# Reading a nanobody interface against a Moraxella DUF2271 protein

The starting design was a 117-residue nanobody (VHH) that could not be placed on its target with any confidence. That target was a DUF2271 domain-containing protein from Moraxella, and the sequence used may be just one domain of it. All structures and changes in binding here were computed, not measured.

Target sequence: MKKIYTVLACLAYGLTALASTQAIAKTYPIYEGNQLYSLKISSVKSAPDGKKGLYVVDFDLLGWQGESMATHTYRVYCPTKTVRNISNGITRPARTAKQEDMQVWSGDYTLRYVVKAIC

Starting nanobody: QVQLQESGGGLVQPGGSLRLSCAASGSIFSFAAMGWYRQAPGKQRELVAAIASDGELIYADSVKGRFTISRDNAKNTVYLQMNSLKPEDTAVYYCTAIEQETAKYYWGQGTQVTVSS

Structure prediction before any mutation:
Amino acid sequence: MKKIYTVLACLAYGLTALASTQAIAKTYPIYEGNQLYSLKISSVKSAPDGKKGLYVVDFDLLGWQGESMATHTYRVYCPTKTVRNISNGITRPARTAKQEDMQVWSGDYTLRYVVKAIC
Amino acid sequence: QVQLQESGGGLVQPGGSLRLSCAASGSIFSFAAMGWYRQAPGKQRELVAAIASDGELIYADSVKGRFTISRDNAKNTVYLQMNSLKPEDTAVYYCTAIEQETAKYYWGQGTQVTVSS
Repeated sequence: MKKIYTVLACLAYGLTALASTQAIAKTYPIYEGNQLYSLKISSVKSAPDGKKGLYVVDFDLLGWQGESMATHTYRVYCPTKTVRNISNGITRPARTAKQEDMQVWSGDYTLRYVVKAIC
Repeated sequence: QVQLQESGGGLVQPGGSLRLSCAASGSIFSFAAMGWYRQAPGKQRELVAAIASDGELIYADSVKGRFTISRDNAKNTVYLQMNSLKPEDTAVYYCTAIEQETAKYYWGQGTQVTVSS
């Protein structure tokens, strides 16, 4: 699996973005509530405060017919593999990706995948 | 164009086993996942098992411990070994593949699995 968009997103977010350097969508299957969704990473940007290894990540959940179910926004800190849900402008506690998956995502390989894909 | 060709369905007694195969045309490295869904009459299509491009395995709770998904990358083929089959497993089983760049689903034609005395 290639992580081309992760490298490009880090560079593009921290500097004046150049055309065609935006994140390439990456897709991963998630099983939740007896249904399979596609997790599609749609944006990876360096955090505005410039902290090294800290990113703001958007991902969408898509149903099997391509319907958009939700968009989630997380801050991801790669050195400790910790994540913080900041969707809808609400800031929640930071947790390890595994803790977030267990507590919010019913144990599904969700934020662990996001961390693996961008870190 | 992706084409998925399924084989291995049939009639089997409860407690029996079947092995489904799904051969993909084209490179499987363009897929985020390959796997199996099933649909019984009057029910919604539901996930059975999937294997992600990084090798992560996903199973529906109802089949965990009884079914095994595997992949042969050289043959662009995914397998579903179904053991300890129950009447509730009776369904049309569909192979699917999810394209990594677009999240588009591709589907096979389906193969019938029937578990009955």

Residues are numbered sequentially along each chain, without an antibody numbering scheme. Each step was made on the working design, meaning the best one so far, and compared with it.

## 1. A103V

Think of A103V, in the binder's CDR3, as a predicted downgrade to binding. Valine adds branched hydrophobic bulk, which can help when there is a hollow to fill. Neither version had a dependable placement on the target, so no contact could explain the loss. The starting sequence remained the working design.

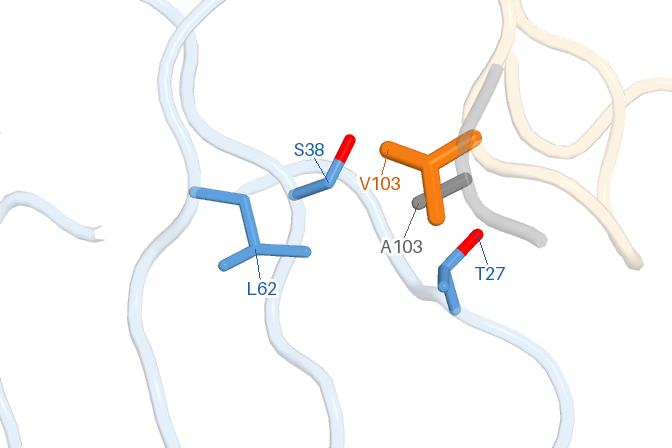
A103V beside target Thr27, Ser38 and Leu62, with the old side chain in gray, the new one in orange and target residues in blue. Here and below, any dashes link polar atoms that lie close in one sampled model; the discussion ignores those that don't recur across predictions.

## 2. A33Y

With A33Y in CDR1, the complex was predicted to be looser than with the working design. Tyrosine offers a broad ring and a hydroxyl, but needs far more room than alanine. The docking stayed uncertain, leaving no way to tell whether crowding was responsible, and the mutation was dropped.

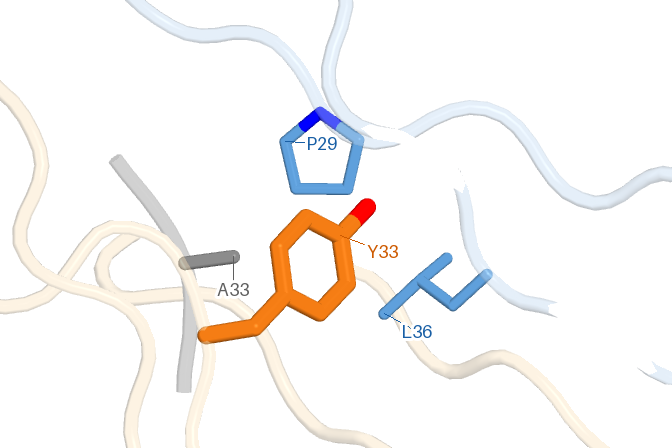
A33Y with target Pro29 and Leu36.

## 3. I98T

Honestly, the I98T mutant looked like a step backward in the predictions. This CDR3 swap kept a branched side chain while making it smaller and more polar. Losing hydrophobic surface may have mattered, but there was no reliable complex to check that against. The binder kept Ile98.

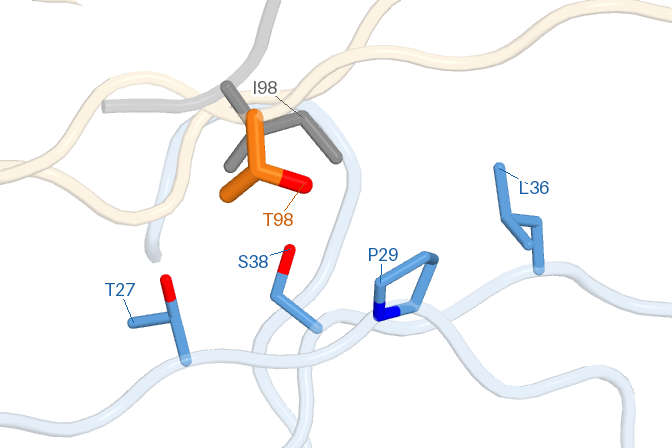
I98T among target Thr27, Pro29, Leu36 and Ser38.

## 4. A33R

Where A33R was made, the binder's predicted affinity slipped. Its position on the target was again unresolved. An aromatic ring and a long, positively charged side chain had now both fared worse than alanine at this CDR1 site, hinting that it preferred something small. Ala33 stayed.

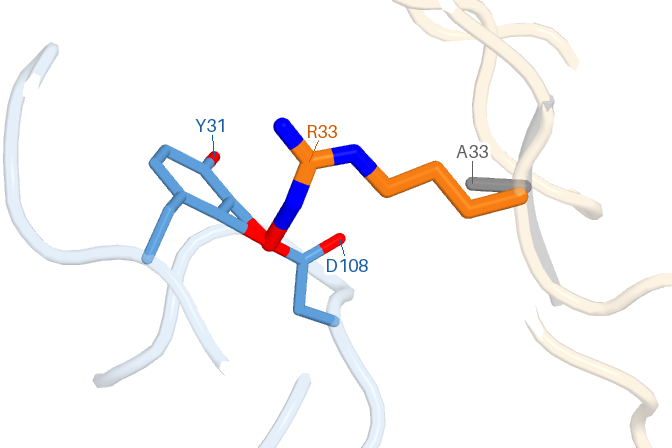
A33R with target Tyr31 and Asp108, the old binder laid onto the new pose.

## 5. D54K

Given D54K, the binder was expected to bind the target worse. The mutation reversed a charge in CDR2 and replaced a short hydrogen-bond acceptor with a long, flexible donor. Without a trustworthy structure for either version, the effects of charge and shape could not be separated. Asp54 was retained.

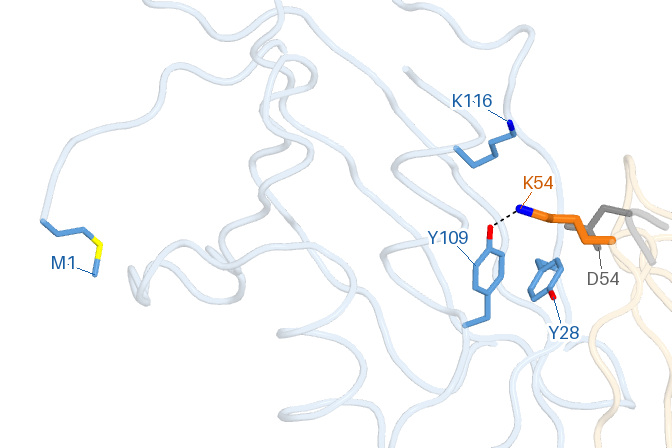
D54K with target Met1, Tyr28, Tyr109 and Lys116.

## 6. A52Y

A52Y was best thought of as a downgrade to computed binding. It put a large aromatic group in place of a methyl in CDR2, yet the nanobody still found no convincing way to sit on the target. The cause remained open, and the binder kept Ala52.

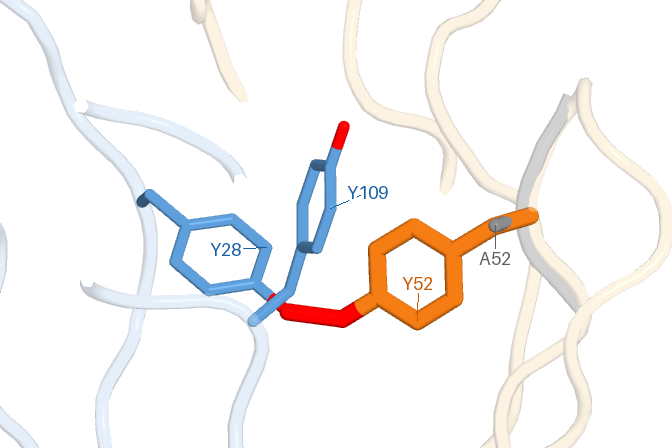
A52Y near target Tyr28 and Tyr109, the old binder laid onto the new pose.

## 7. Y59G

The binder bearing Y59G was predicted to form a looser complex than the working design. Glycine removes the whole side chain and frees the backbone, which could have unsettled CDR2. That is only an inference, since no credible interface emerged. The mutation was set aside.

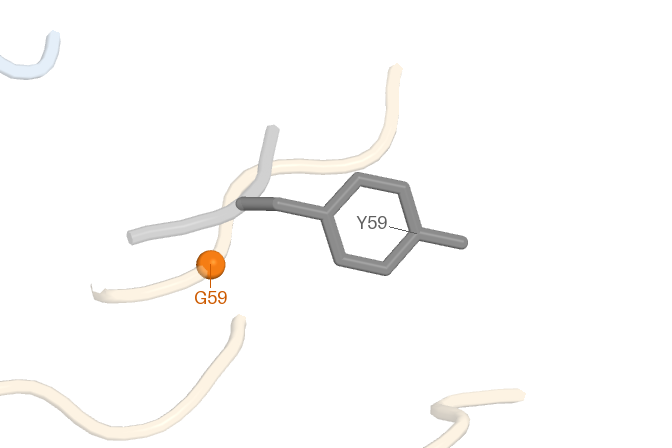
Y59G, with no target residue close enough to be drawn.

## 8. Y59D

The Y59D mutant honestly looked like a move backward for predicted binding. Aspartate supplied a short, charged side chain at the same CDR2 position, and the placement remained doubtful. Both replacements had removed the ring, so the binder's Tyr59 may have helped support the nanobody's own structure. It stayed in place.

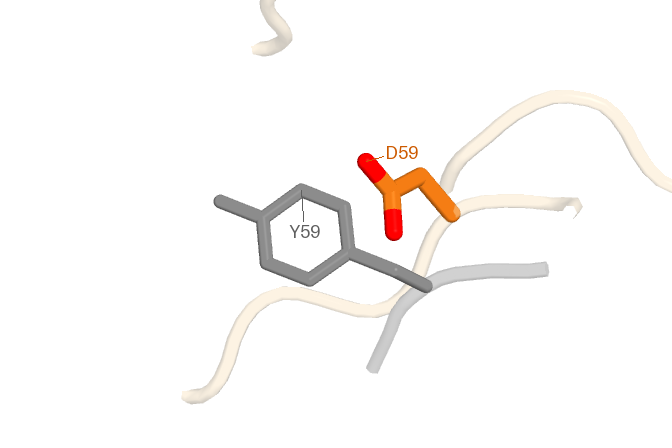
Y59D, shown with no target residue near enough to include.

## 9. Q100T and A103M

With Q100T and A103M made together in CDR3, modelled affinity fell. One shortened a polar side chain and the other lengthened a hydrophobic one. There were no dependable contacts to compare, and neither mutation could be blamed alone. The working design was still the starting sequence.

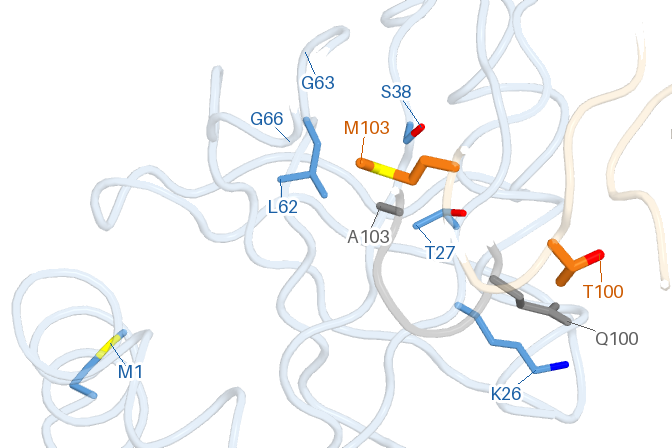
Q100T and A103M with target residues including Lys26, Thr27, Ser38 and Leu62.

## 10. Y105F

Once given Y105F, the binder was expected to bind the target far better. A confident complex appeared for the first time, with the new Phe105 of CDR3 resting against target Leu36, Gly63 and Trp64.

The only chemical difference was the loss of tyrosine's hydroxyl. A plain aromatic ring plausibly suited this hydrophobic patch, where a buried hydroxyl would have to shed water and find a hydrogen-bond partner. The tyrosine version had no reliable placement to confirm that reading. Y105F went into the working design.

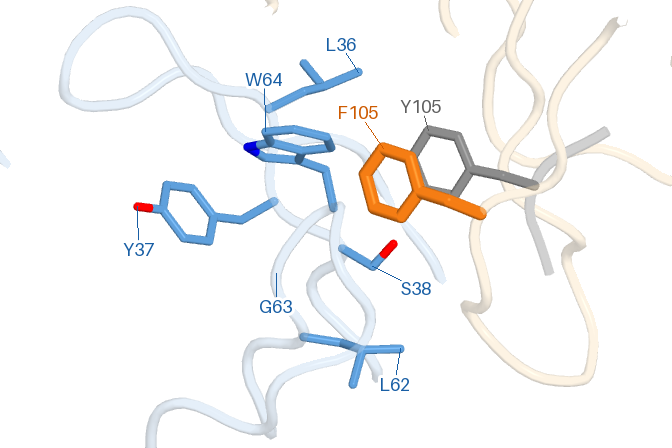
Y105F among target Leu36, Tyr37, Ser38, Leu62, Gly63 and Trp64.

## 11. A32S

Think of A32S as a predicted upgrade to binding. In CDR1, Ala32 had leaned on target Thr27, whereas the more polar serine only brushed Thr27, Tyr28 and Pro29.

Much of the change happened elsewhere. The binder's Gln100 settled against target Lys26 and formed a backbone-to-backbone hydrogen bond with Thr27, while its framework Leu47 made the same kind of bond with target Asn34. In exchange, binder Tyr37 lost its packing against target Leu36, binder Ile98 eased off Pro29, and the backbone of binder Ala103 lost a hydrogen bond to Ser38. The benefit probably came from this resettling more than from serine's own contacts. A32S was carried forward.

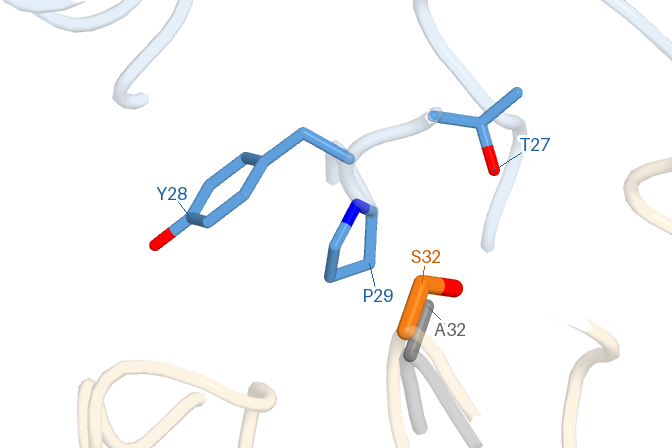
A32S beside target Thr27, Tyr28 and Pro29.

## 12. A50Y

With A50Y, the complex was predicted to be far looser than with the working design. Ala50, in the binder's CDR2, had only grazed target Leu36, and with tyrosine there the nanobody could no longer be docked reliably. A light contact does not guarantee spare room, and the ring may have crowded the interface. Ala50 was kept.

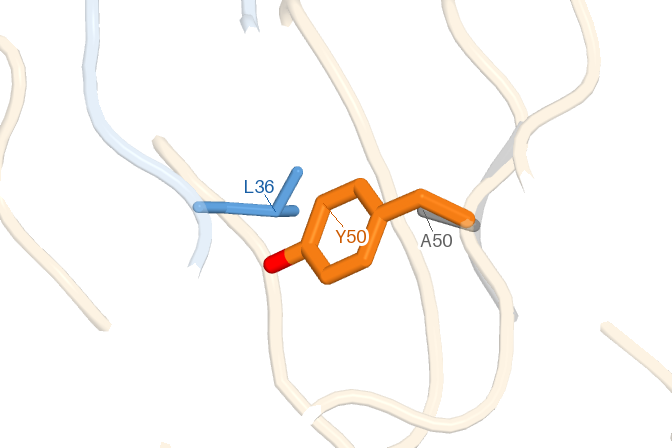
A50Y near target Leu36, the variant laid onto the earlier design's pose.

## 13. A50V and E56D

Honestly, the mutant carrying A50V and E56D looked like a big step backward in the modelling. Beforehand, these CDR2 residues had made only glancing contact, Ala50 with target Leu36 and Glu56 with target Tyr28. Afterward, the placement was no longer credible.

Valine's extra bulk would fit the idea that position 50 was cramped, but aspartate's shorter reach could also have contributed. Neither mutation was kept.

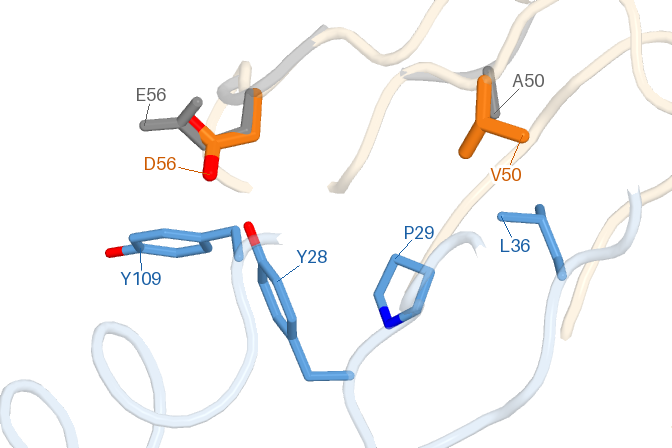
A50V and E56D with target Tyr28, Pro29, Leu36 and Tyr109, the variant laid onto the earlier design's pose.

## 14. A103Q and F105N

Where A103Q and F105N were combined in CDR3, predicted affinity dropped sharply. The nanobody took a different pose, although Gln103 lay against target Leu62 as alanine had. Asn105 kept phenylalanine's contacts with target Leu36 and Trp64, including the backbone pairing with Trp64, and added hydrogen bonds to the backbone of Leu36 and Gly63.

Those bonds did not rescue the design. A small amide was probably a poor substitute for a ring on this hydrophobic patch, though the second mutation and the changed pose prevented a clean attribution. Both were discarded.

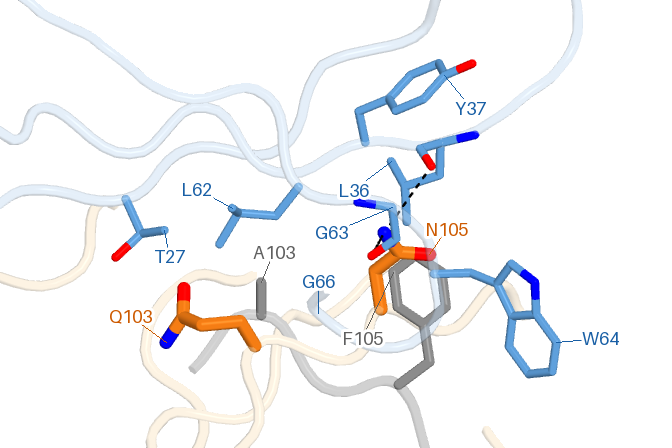
A103Q and F105N with target residues including Leu36, Leu62, Gly63 and Trp64.

## 15. A103G and K104I

Given A103G and K104I, the binder was expected to bind the target better. In CDR3, Gly103 gave up alanine's packing against target Leu62 and skimmed Thr27, Ser38, Gly63 and Trp64. Lys104 had made only faint contact with target Trp64 and Gln65, while Ile104 nestled against Gln65. The backbone bond between binder Leu47 and target Asn34 disappeared.

Glycine may have let the loop fit more comfortably, and isoleucine may have offered a firmer surface than a flexible, charged lysine. Neither was tried alone, so the credit belonged to the pair. Both joined the working design.

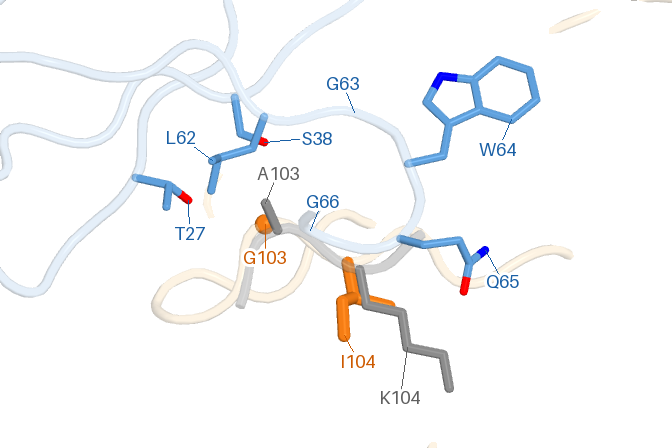
A103G and K104I with target residues including Leu62, Gly63, Trp64 and Gln65.

## 16. I98L

I98L amounted to a downgrade in predicted binding. In CDR3, Ile98 had sat at the edge of contact with target Pro29, Leu36 and Ser38, while leucine pressed more closely against Pro29 and Ser38. Binder Ser32 gained a hydrogen bond to the backbone of target Thr27, the backbone of binder Glu99 also bonded to Thr27, and binder Phe105 reached target Tyr37.

These gains did not explain the result. Since threonine had also fared worse here, the position may have needed isoleucine's particular combination of shape and hydrophobicity. Ile98 stayed.

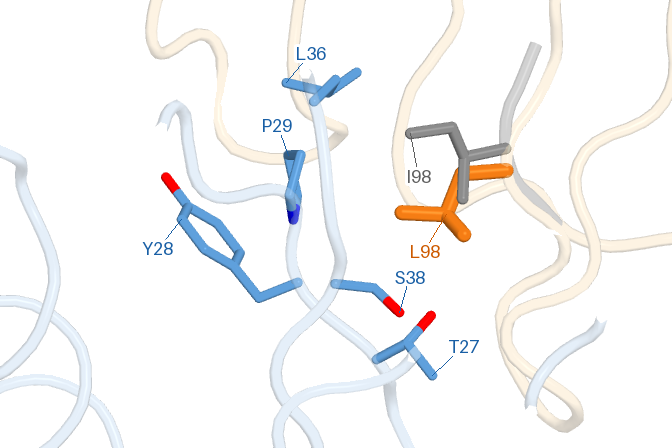
I98L among target Thr27, Tyr28, Pro29, Leu36 and Ser38.

## 17. S32R and E99R

The binder bearing S32R and E99R was predicted to form a much looser complex than the working design. Its Ser32, in CDR1, had lightly met target Thr27, Tyr28 and Pro29, and its Glu99, in CDR3, had just reached Thr27. With both arginines present, no reliable binding mode remained.

Their bulk, or the added positive charge near target Lys26, could have been responsible, but the individual effects were not separated. The pair was rejected.

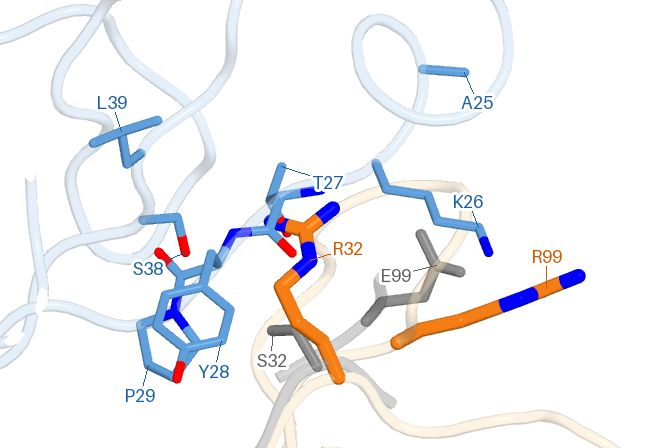
S32R and E99R with target residues including Lys26, Thr27, Tyr28 and Pro29, the variant laid onto the earlier design's pose.

## The best design and what this target wants

The best design came from step 15 and carried A32S, A103G, K104I and Y105F. It had a confidently modelled interface and was predicted to bind far better than the start.

Final nanobody: QVQLQESGGGLVQPGGSLRLSCAASGSIFSFSAMGWYRQAPGKQRELVAAIASDGELIYADSVKGRFTISRDNAKNTVYLQMNSLKPEDTAVYYCTAIEQETGIFYWGQGTQVTVSS

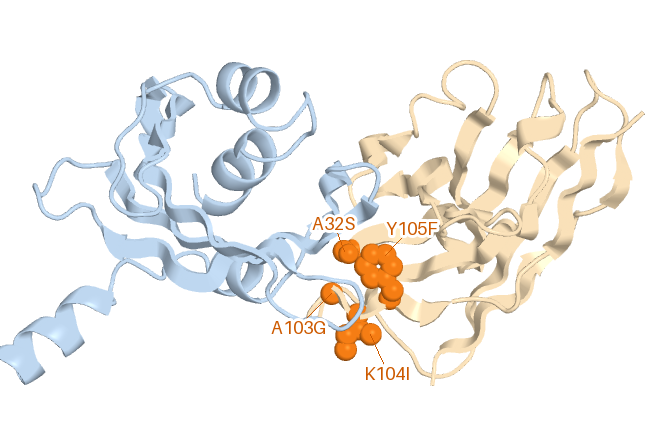
The whole final complex, with the target in pale blue, the binder in pale orange and the side chains that differ from the start as orange spheres.

Above all, the predictions favored a hydrophobic ring against target Leu36 and Trp64. Binder Phe105 supplied it and also paired its backbone with Trp64, while framework Tyr37 and Trp107 rested against the same tryptophan. Binder Tyr37 further hydrogen-bonded to target Gln35 and the Leu36 backbone, and the backbone of binder Arg45 bonded to Gln35.

Along the target strand carrying Tyr28, Pro29 and Tyr31, the models favored small or aliphatic partners. Binder Ala33 and Ala52 met Pro29, with Ala52 also against Tyr28, while binder Leu47 and Ile58 covered Tyr31 and Leu36. Polar residues completed the interface: binder Asp54 hydrogen-bonded to target Tyr28, Glu56 lay against Tyr109, Gln100 rested on Lys26 and bonded through its backbone to Thr27, and the Glu101 backbone bonded to Lys40. Many of these roles were inferred from the structure alone.

For a new binder, the predictions favored phenylalanine at 105, serine at 32, isoleucine at 98, and glycine at 103 together with isoleucine at 104. They argued against enlarging position 50, adding arginines at both 32 and 99, or making 103 and 105 polar together. More tentatively, since those comparisons lacked reliable structures, they disfavored bulk at 33, 52 and 103, lysine at 54 and removal of the ring at 59. Extra hydrogen bonds alone were a poor guide, as they also appeared in variants predicted to bind worse.